Reshaping an antibody Fv against ribosomal protein eL14

The target is eL14, a protein of the eukaryotic large ribosomal subunit: MVFERFVEIGRVAFVAVGKNRGTLCAIVDVIDQKRALVDGPCTGFPRQQIRLKKLHLTSFKIRIPHSARTGTVRKAWEKAEVEKKWRATTWAKKLAAKKRKANMTDFDRYKLMRAKQKRTRIINTEVNKLKKAKKEAAAAK

The starting antibody Fv is: VH: QVQLVQSGAEVKKPGASVKVSCKAFGYTSTIQRVHWVRQAPGQGLEWVGWIFINSGWTNYAQKFQGRVTMTRDTSISTAYMELSRLRSDDTAVYYCARIDYSPEADLIWGQGTMVTVSS VL: DIQMTQSPSSVSASVGDRVTIACRASESDYDFANWYQQRPGKAPQLLIYATDQLESGVPSRFSGSGSGTDFTLTINSLQPEDFATYYCQQDYYGPWTFGGGTKLEIK

The site on the target combines strands, loops and a helix. The strands supply hydrophobic V30, I31 and L37, along with acidic D29 and D32. The loops supply R47 and a stretch containing R63, I64, P65, H66, S67 and R69, and the helix adds T70, T72 and K75.

Every structure and every effect on binding here comes from a computer model's assessment of the interface, not from measurement. Binder residues are labelled heavy or light and numbered sequentially along each chain, not by an antibody scheme. Each round mutates the incumbent, the best design so far, and is compared with it. The first incumbent is the starting Fv, which has no reliable placement on the target.

Problem 1. Light Q53->E turns an amide in CDR-L2 into an acid of nearly the same shape. No contacts can be assigned to the glutamine. How does the mutant compare?

Solution. It ranks lower and is dropped. Its placement is also uncertain, so contacts cannot explain the result.

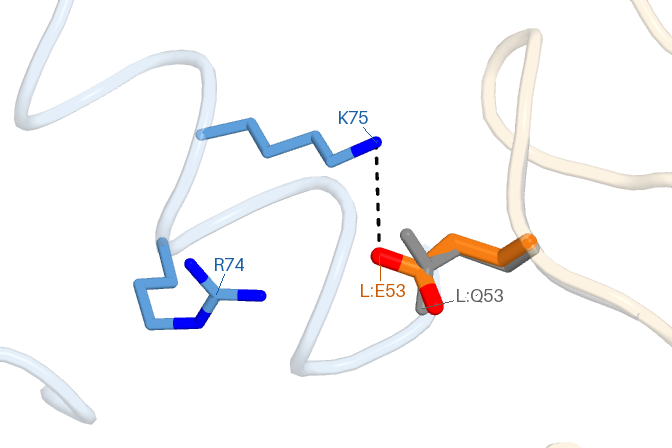
Light Q53->E near target R74 and K75, with the old binder laid onto the new pose, the old side chain gray, the new one orange and target residues blue. The close-ups each come from a single predicted structure, whose polar contacts are dashed; the discussion ignores those that don't recur across predictions.

Problem 2. Heavy R33->Q removes a positive charge from CDR-H1, and light Y30->L makes an aromatic position in CDR-L1 aliphatic. Neither original residue has a known partner. What does the pair do?

Solution. The pair underperforms in silico and is discarded. There is still no dependable pose, and the effects of the two mutations cannot be separated.

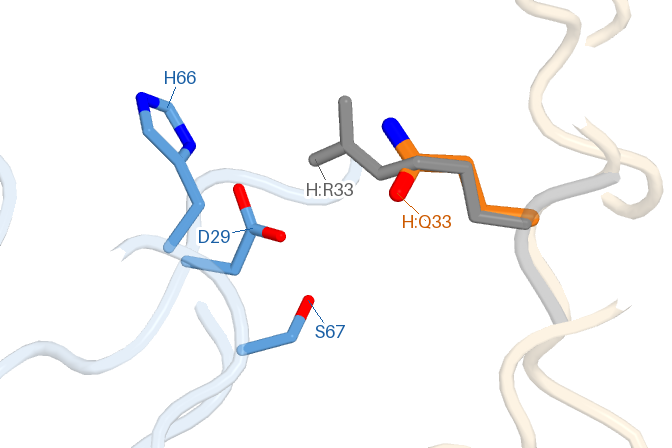
Heavy R33->Q, with target D29, H66 and S67.

Problem 3. Heavy R33->Y puts an aromatic ring at the same CDR-H1 position, while light Y92->N trades a ring in CDR-L3 for a small amide. The original contacts are again unknown. Where does this design rank?

Solution. It ranks lower than the starting Fv, which stays the incumbent. The mutant does not settle on the target, and either mutation could be responsible for the decline.

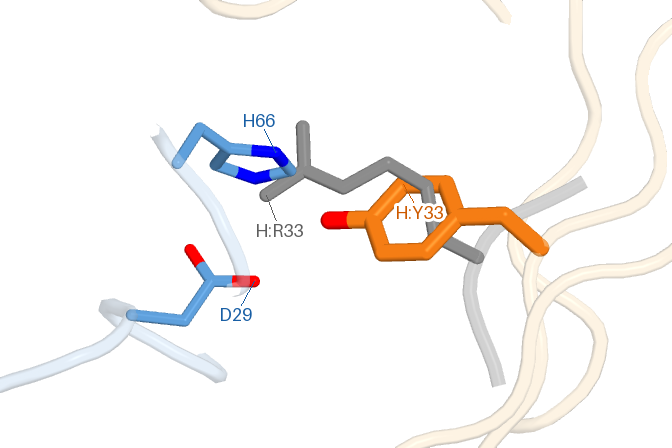
Heavy R33->Y, with target D29 and H66.

Problem 4. Heavy P103->D replaces a rigid CDR-H3 proline, which has no assignable contacts, with a more flexible, charged residue. What follows?

Solution. The mutant underperforms in silico and is set aside. Its pose remains unresolved, though the proline may help hold the loop in a useful shape.

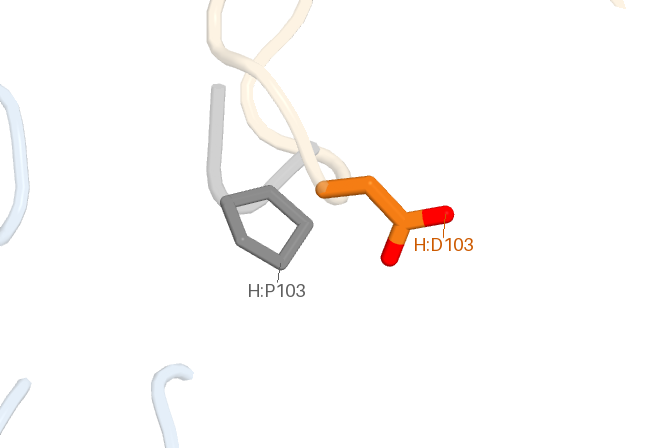
Heavy P103->D, with the old binder laid onto the new pose and no target residue near enough to draw.

Problem 5. Light Y93->N exchanges a bulky tyrosine in CDR-L3 for a compact polar side chain. What the tyrosine touches is unknown. How does this fare?

Solution. It ranks higher and becomes the incumbent. The Fv now has a credible pose, in which light N93 rests against target H66. The smaller side chain plausibly lets CDR-L3 approach this target loop more comfortably.

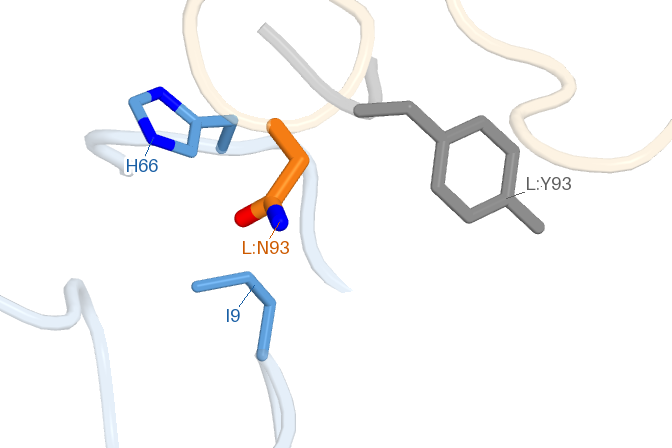
Light Y93->N, with target I9 and H66.

Problem 6. Heavy P103->G and light D91->G put glycine into CDR-H3 and CDR-L3. In the incumbent, heavy P103 shares a main-chain hydrogen bond with target T70, and light D91 only grazes target H66. What is the effect?

Solution. The design ranks far lower, loses its defined pose and is rejected. Glycine allows much more backbone motion, so it may loosen loops that need a set shape. That agrees with round 4, although here the proline's share cannot be isolated.

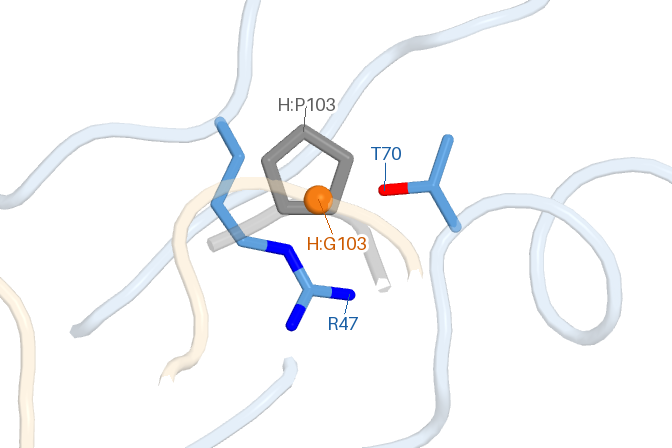
Heavy P103->G, with target R47 and T70.

Problem 7. Heavy S102->D adds a negative charge to CDR-H3, where the serine makes faint contact with target R47. How does the ranking respond?

Solution. The mutant ranks lower and is not kept. It can no longer be placed with confidence, so a nearby arginine does not guarantee a useful salt bridge. One possibility is that stripping water from an aspartate here costs more than pairing can repay.

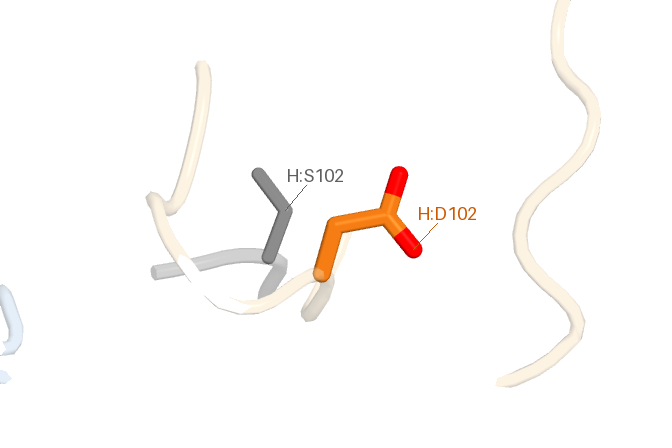
Heavy S102->D, with no target residue near enough to draw.

Problem 8. Heavy Y101->N shortens a CDR-H3 residue that hydrogen bonds to target D29 and S67 and lies against both, as well as target L37. What happens?

Solution. The two designs rank about level, and the incumbent keeps its tyrosine. Heavy N101 still touches target L37 and bonds to target S67, and its backbone bonds to target R47. Heavy F52 picks up contact with target D29. Light D31 gives up its backbone hydrogen bond and salt bridge to target R63 for a salt bridge to target K79, while the backbone of light D29 bonds to target R63. These gains and losses may roughly cancel.

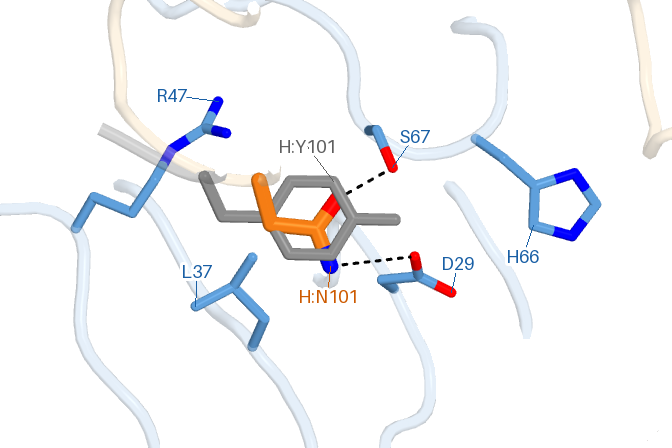
Heavy Y101->N, with target D29, L37, R47, H66 and S67.

Problem 9. Heavy R33->K swaps one basic residue for another at a salt bridge with target D29. Light D31->I, in CDR-L1, replaces an acid that holds target R63 through a salt bridge and a backbone hydrogen bond. How does the combination compare?

Solution. It outperforms the incumbent in silico, and both mutations carry forward. Heavy K33 preserves the salt bridge to target D29. Light I31 keeps the backbone bond to target R63 without the charge pair. The contacts do not explain the gain, and neither mutation can be credited alone. Lysine does retain the charge that glutamine and tyrosine remove in rounds 2 and 3, which suggests a preference for a basic residue, but those rounds also involve second mutations.

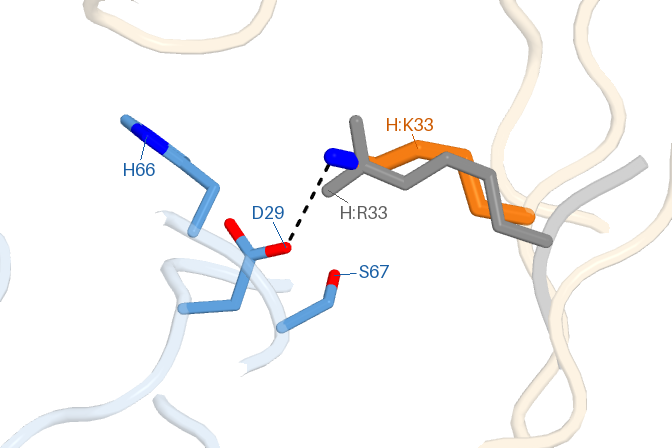
Heavy R33->K, with target D29, H66 and S67.

Problem 10. Heavy S55->W puts a large aromatic residue into CDR-H2. The serine hydrogen bonds to the backbone of target I31 and sits against target D32. What results?

Solution. The mutant underperforms in silico by a wide margin and is discarded. No trustworthy pose remains. Tryptophan lacks the serine's hydroxyl and is probably too bulky for a position so close to the target backbone.

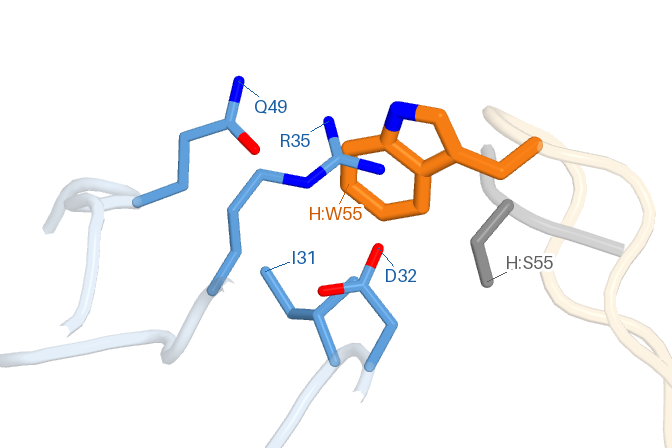
Heavy S55->W, with target I31, D32, R35 and Q49.

Problem 11. Light Q53->E returns, now in an incumbent whose glutamine hydrogen bonds to target K75. How does it fare in this setting?

Solution. The ranking is essentially unchanged, so the glutamine stays. Light E53 bonds to target T72 instead, and light Y49 gains a hydrogen bond to the backbone of target R69. This looks like an even trade of polar contacts. Since the same mutation ranks lower in round 1, its effect seems to depend on the rest of the design, though it helps in neither case.

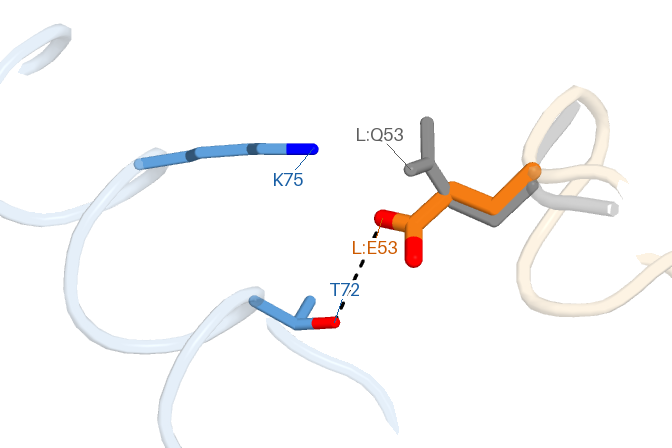
Light Q53->E, with target T72 and K75.

Problem 12. Heavy E104->D shortens a CDR-H3 acid by one carbon. The glutamate uses its backbone to hydrogen bond to target R69. Where does the mutant land?

Solution. It roughly ties with the incumbent and is not adopted. Heavy D104 has no persistent partner, and a backbone bond from light G94 to target H66 also disappears. These bonds may contribute little, but the contacts alone do not account for the tie.

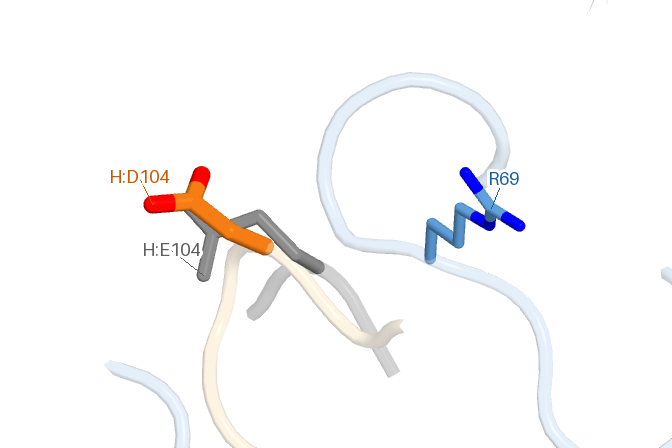
Heavy E104->D, with target R69.

Problem 13. Heavy W57->N replaces a CDR-H2 tryptophan that lies across target V30, I31 and D32 with a small amide. What does the exchange do?

Solution. The design ranks about the same, and the tryptophan is retained. Heavy N57 hydrogen bonds to the backbone of target I31, which may make up for the lost packing. This strand appears to accept either a broad ring or a well-placed polar group.

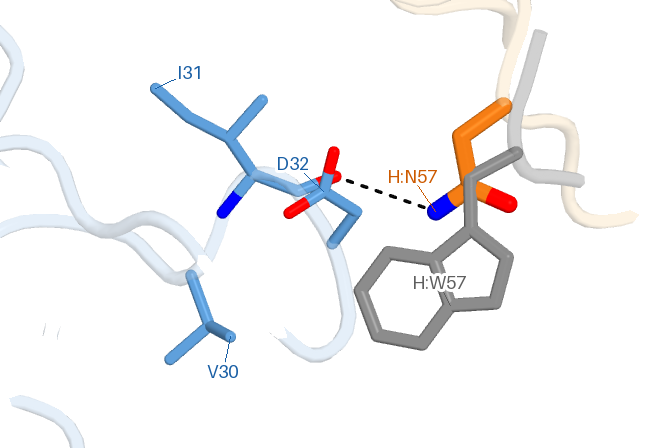
Heavy W57->N, with target V30, I31 and D32.

Problem 14. Heavy S102->I brings a branched hydrophobic side chain into CDR-H3. In the present incumbent, the serine's backbone hydrogen bonds to target R47. How does isoleucine compare?

Solution. The mutant ranks higher and takes over as incumbent. Heavy I102 nestles against target L37 and R47. Further along the loop, heavy E104 gains a hydrogen bond to the backbone of target T70, and the backbone of heavy A105 bonds to target R69. The leucine and the arginine's hydrocarbon stem likely form a nonpolar patch, which would also explain why aspartate does poorly here in round 7.

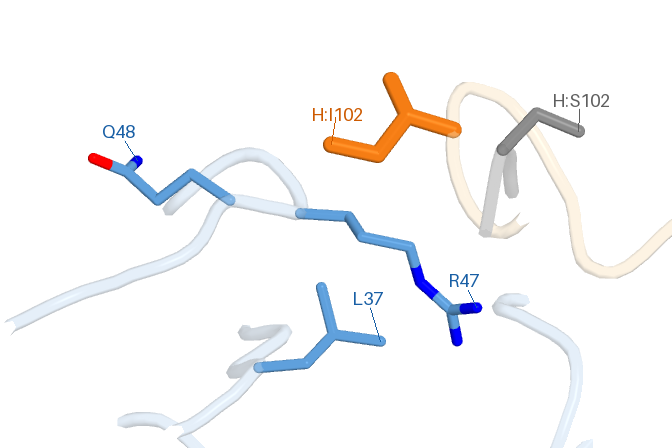
Heavy S102->I, with target L37, R47 and Q48.

The best design carries light Y93->N, heavy R33->K, light D31->I and heavy S102->I. It ranks far higher than the start, and its predicted interface is moderately confident. Its sequence is: VH: QVQLVQSGAEVKKPGASVKVSCKAFGYTSTIQKVHWVRQAPGQGLEWVGWIFINSGWTNYAQKFQGRVTMTRDTSISTAYMELSRLRSDDTAVYYCARIDYIPEADLIWGQGTMVTVSS VL: DIQMTQSPSSVSASVGDRVTIACRASESDYIFANWYQQRPGKAPQLLIYATDQLESGVPSRFSGSGSGTDFTLTINSLQPEDFATYYCQQDYNGPWTFGGGTKLEIK

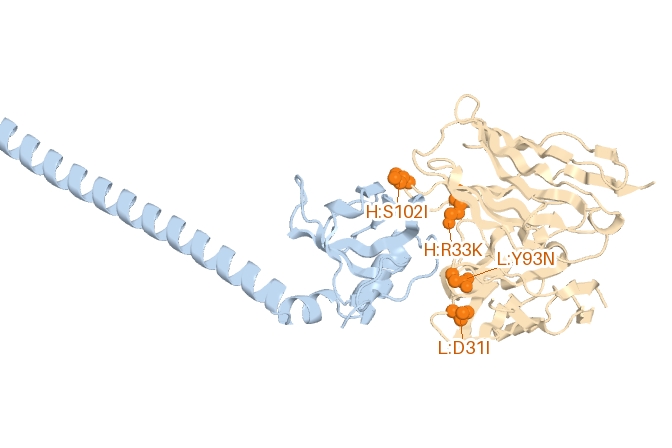
The whole final complex, with the target pale blue, the binder pale orange and side chains that differ from the start as orange spheres.

On the target's strands, the predictions favor hydrophobic cover with a few polar anchors. Heavy I31, F52 and W57 gather around target I31, and heavy Y101 and I102 cover target L37. Basic heavy K33 pairs with target D29, while the small hydroxyl of heavy S55 reaches the backbone of target I31. Heavy positions 57 and 101 are more tolerant, each accepting asparagine when changed alone.

Along the target's loop from R63 to R69, the favored design uses aromatic packing and backbone hydrogen bonds. Light Y30, F32 and Y92 together cover target R63 to P65, light D91 bonds main chain to main chain with target H66, and heavy I99, Y101 and A105 meet target S67. Target R69 is held by light Y49, a salt bridge from light E55 and the backbone of heavy A105, with heavy E104 bonding to neighboring target T70. Compact asparagine is preferred to tyrosine at light 93, although it is not among the main final contacts.

The predictions argue against bulk at heavy 55 and an acid at heavy 102, and offer no reward for an acid at light 53. They favor keeping proline at heavy 103. More tentatively, because the evidence comes from paired mutations, they discourage removing the charge at heavy 33, losing the rings at light 30 and 92, or placing glycine at light 91.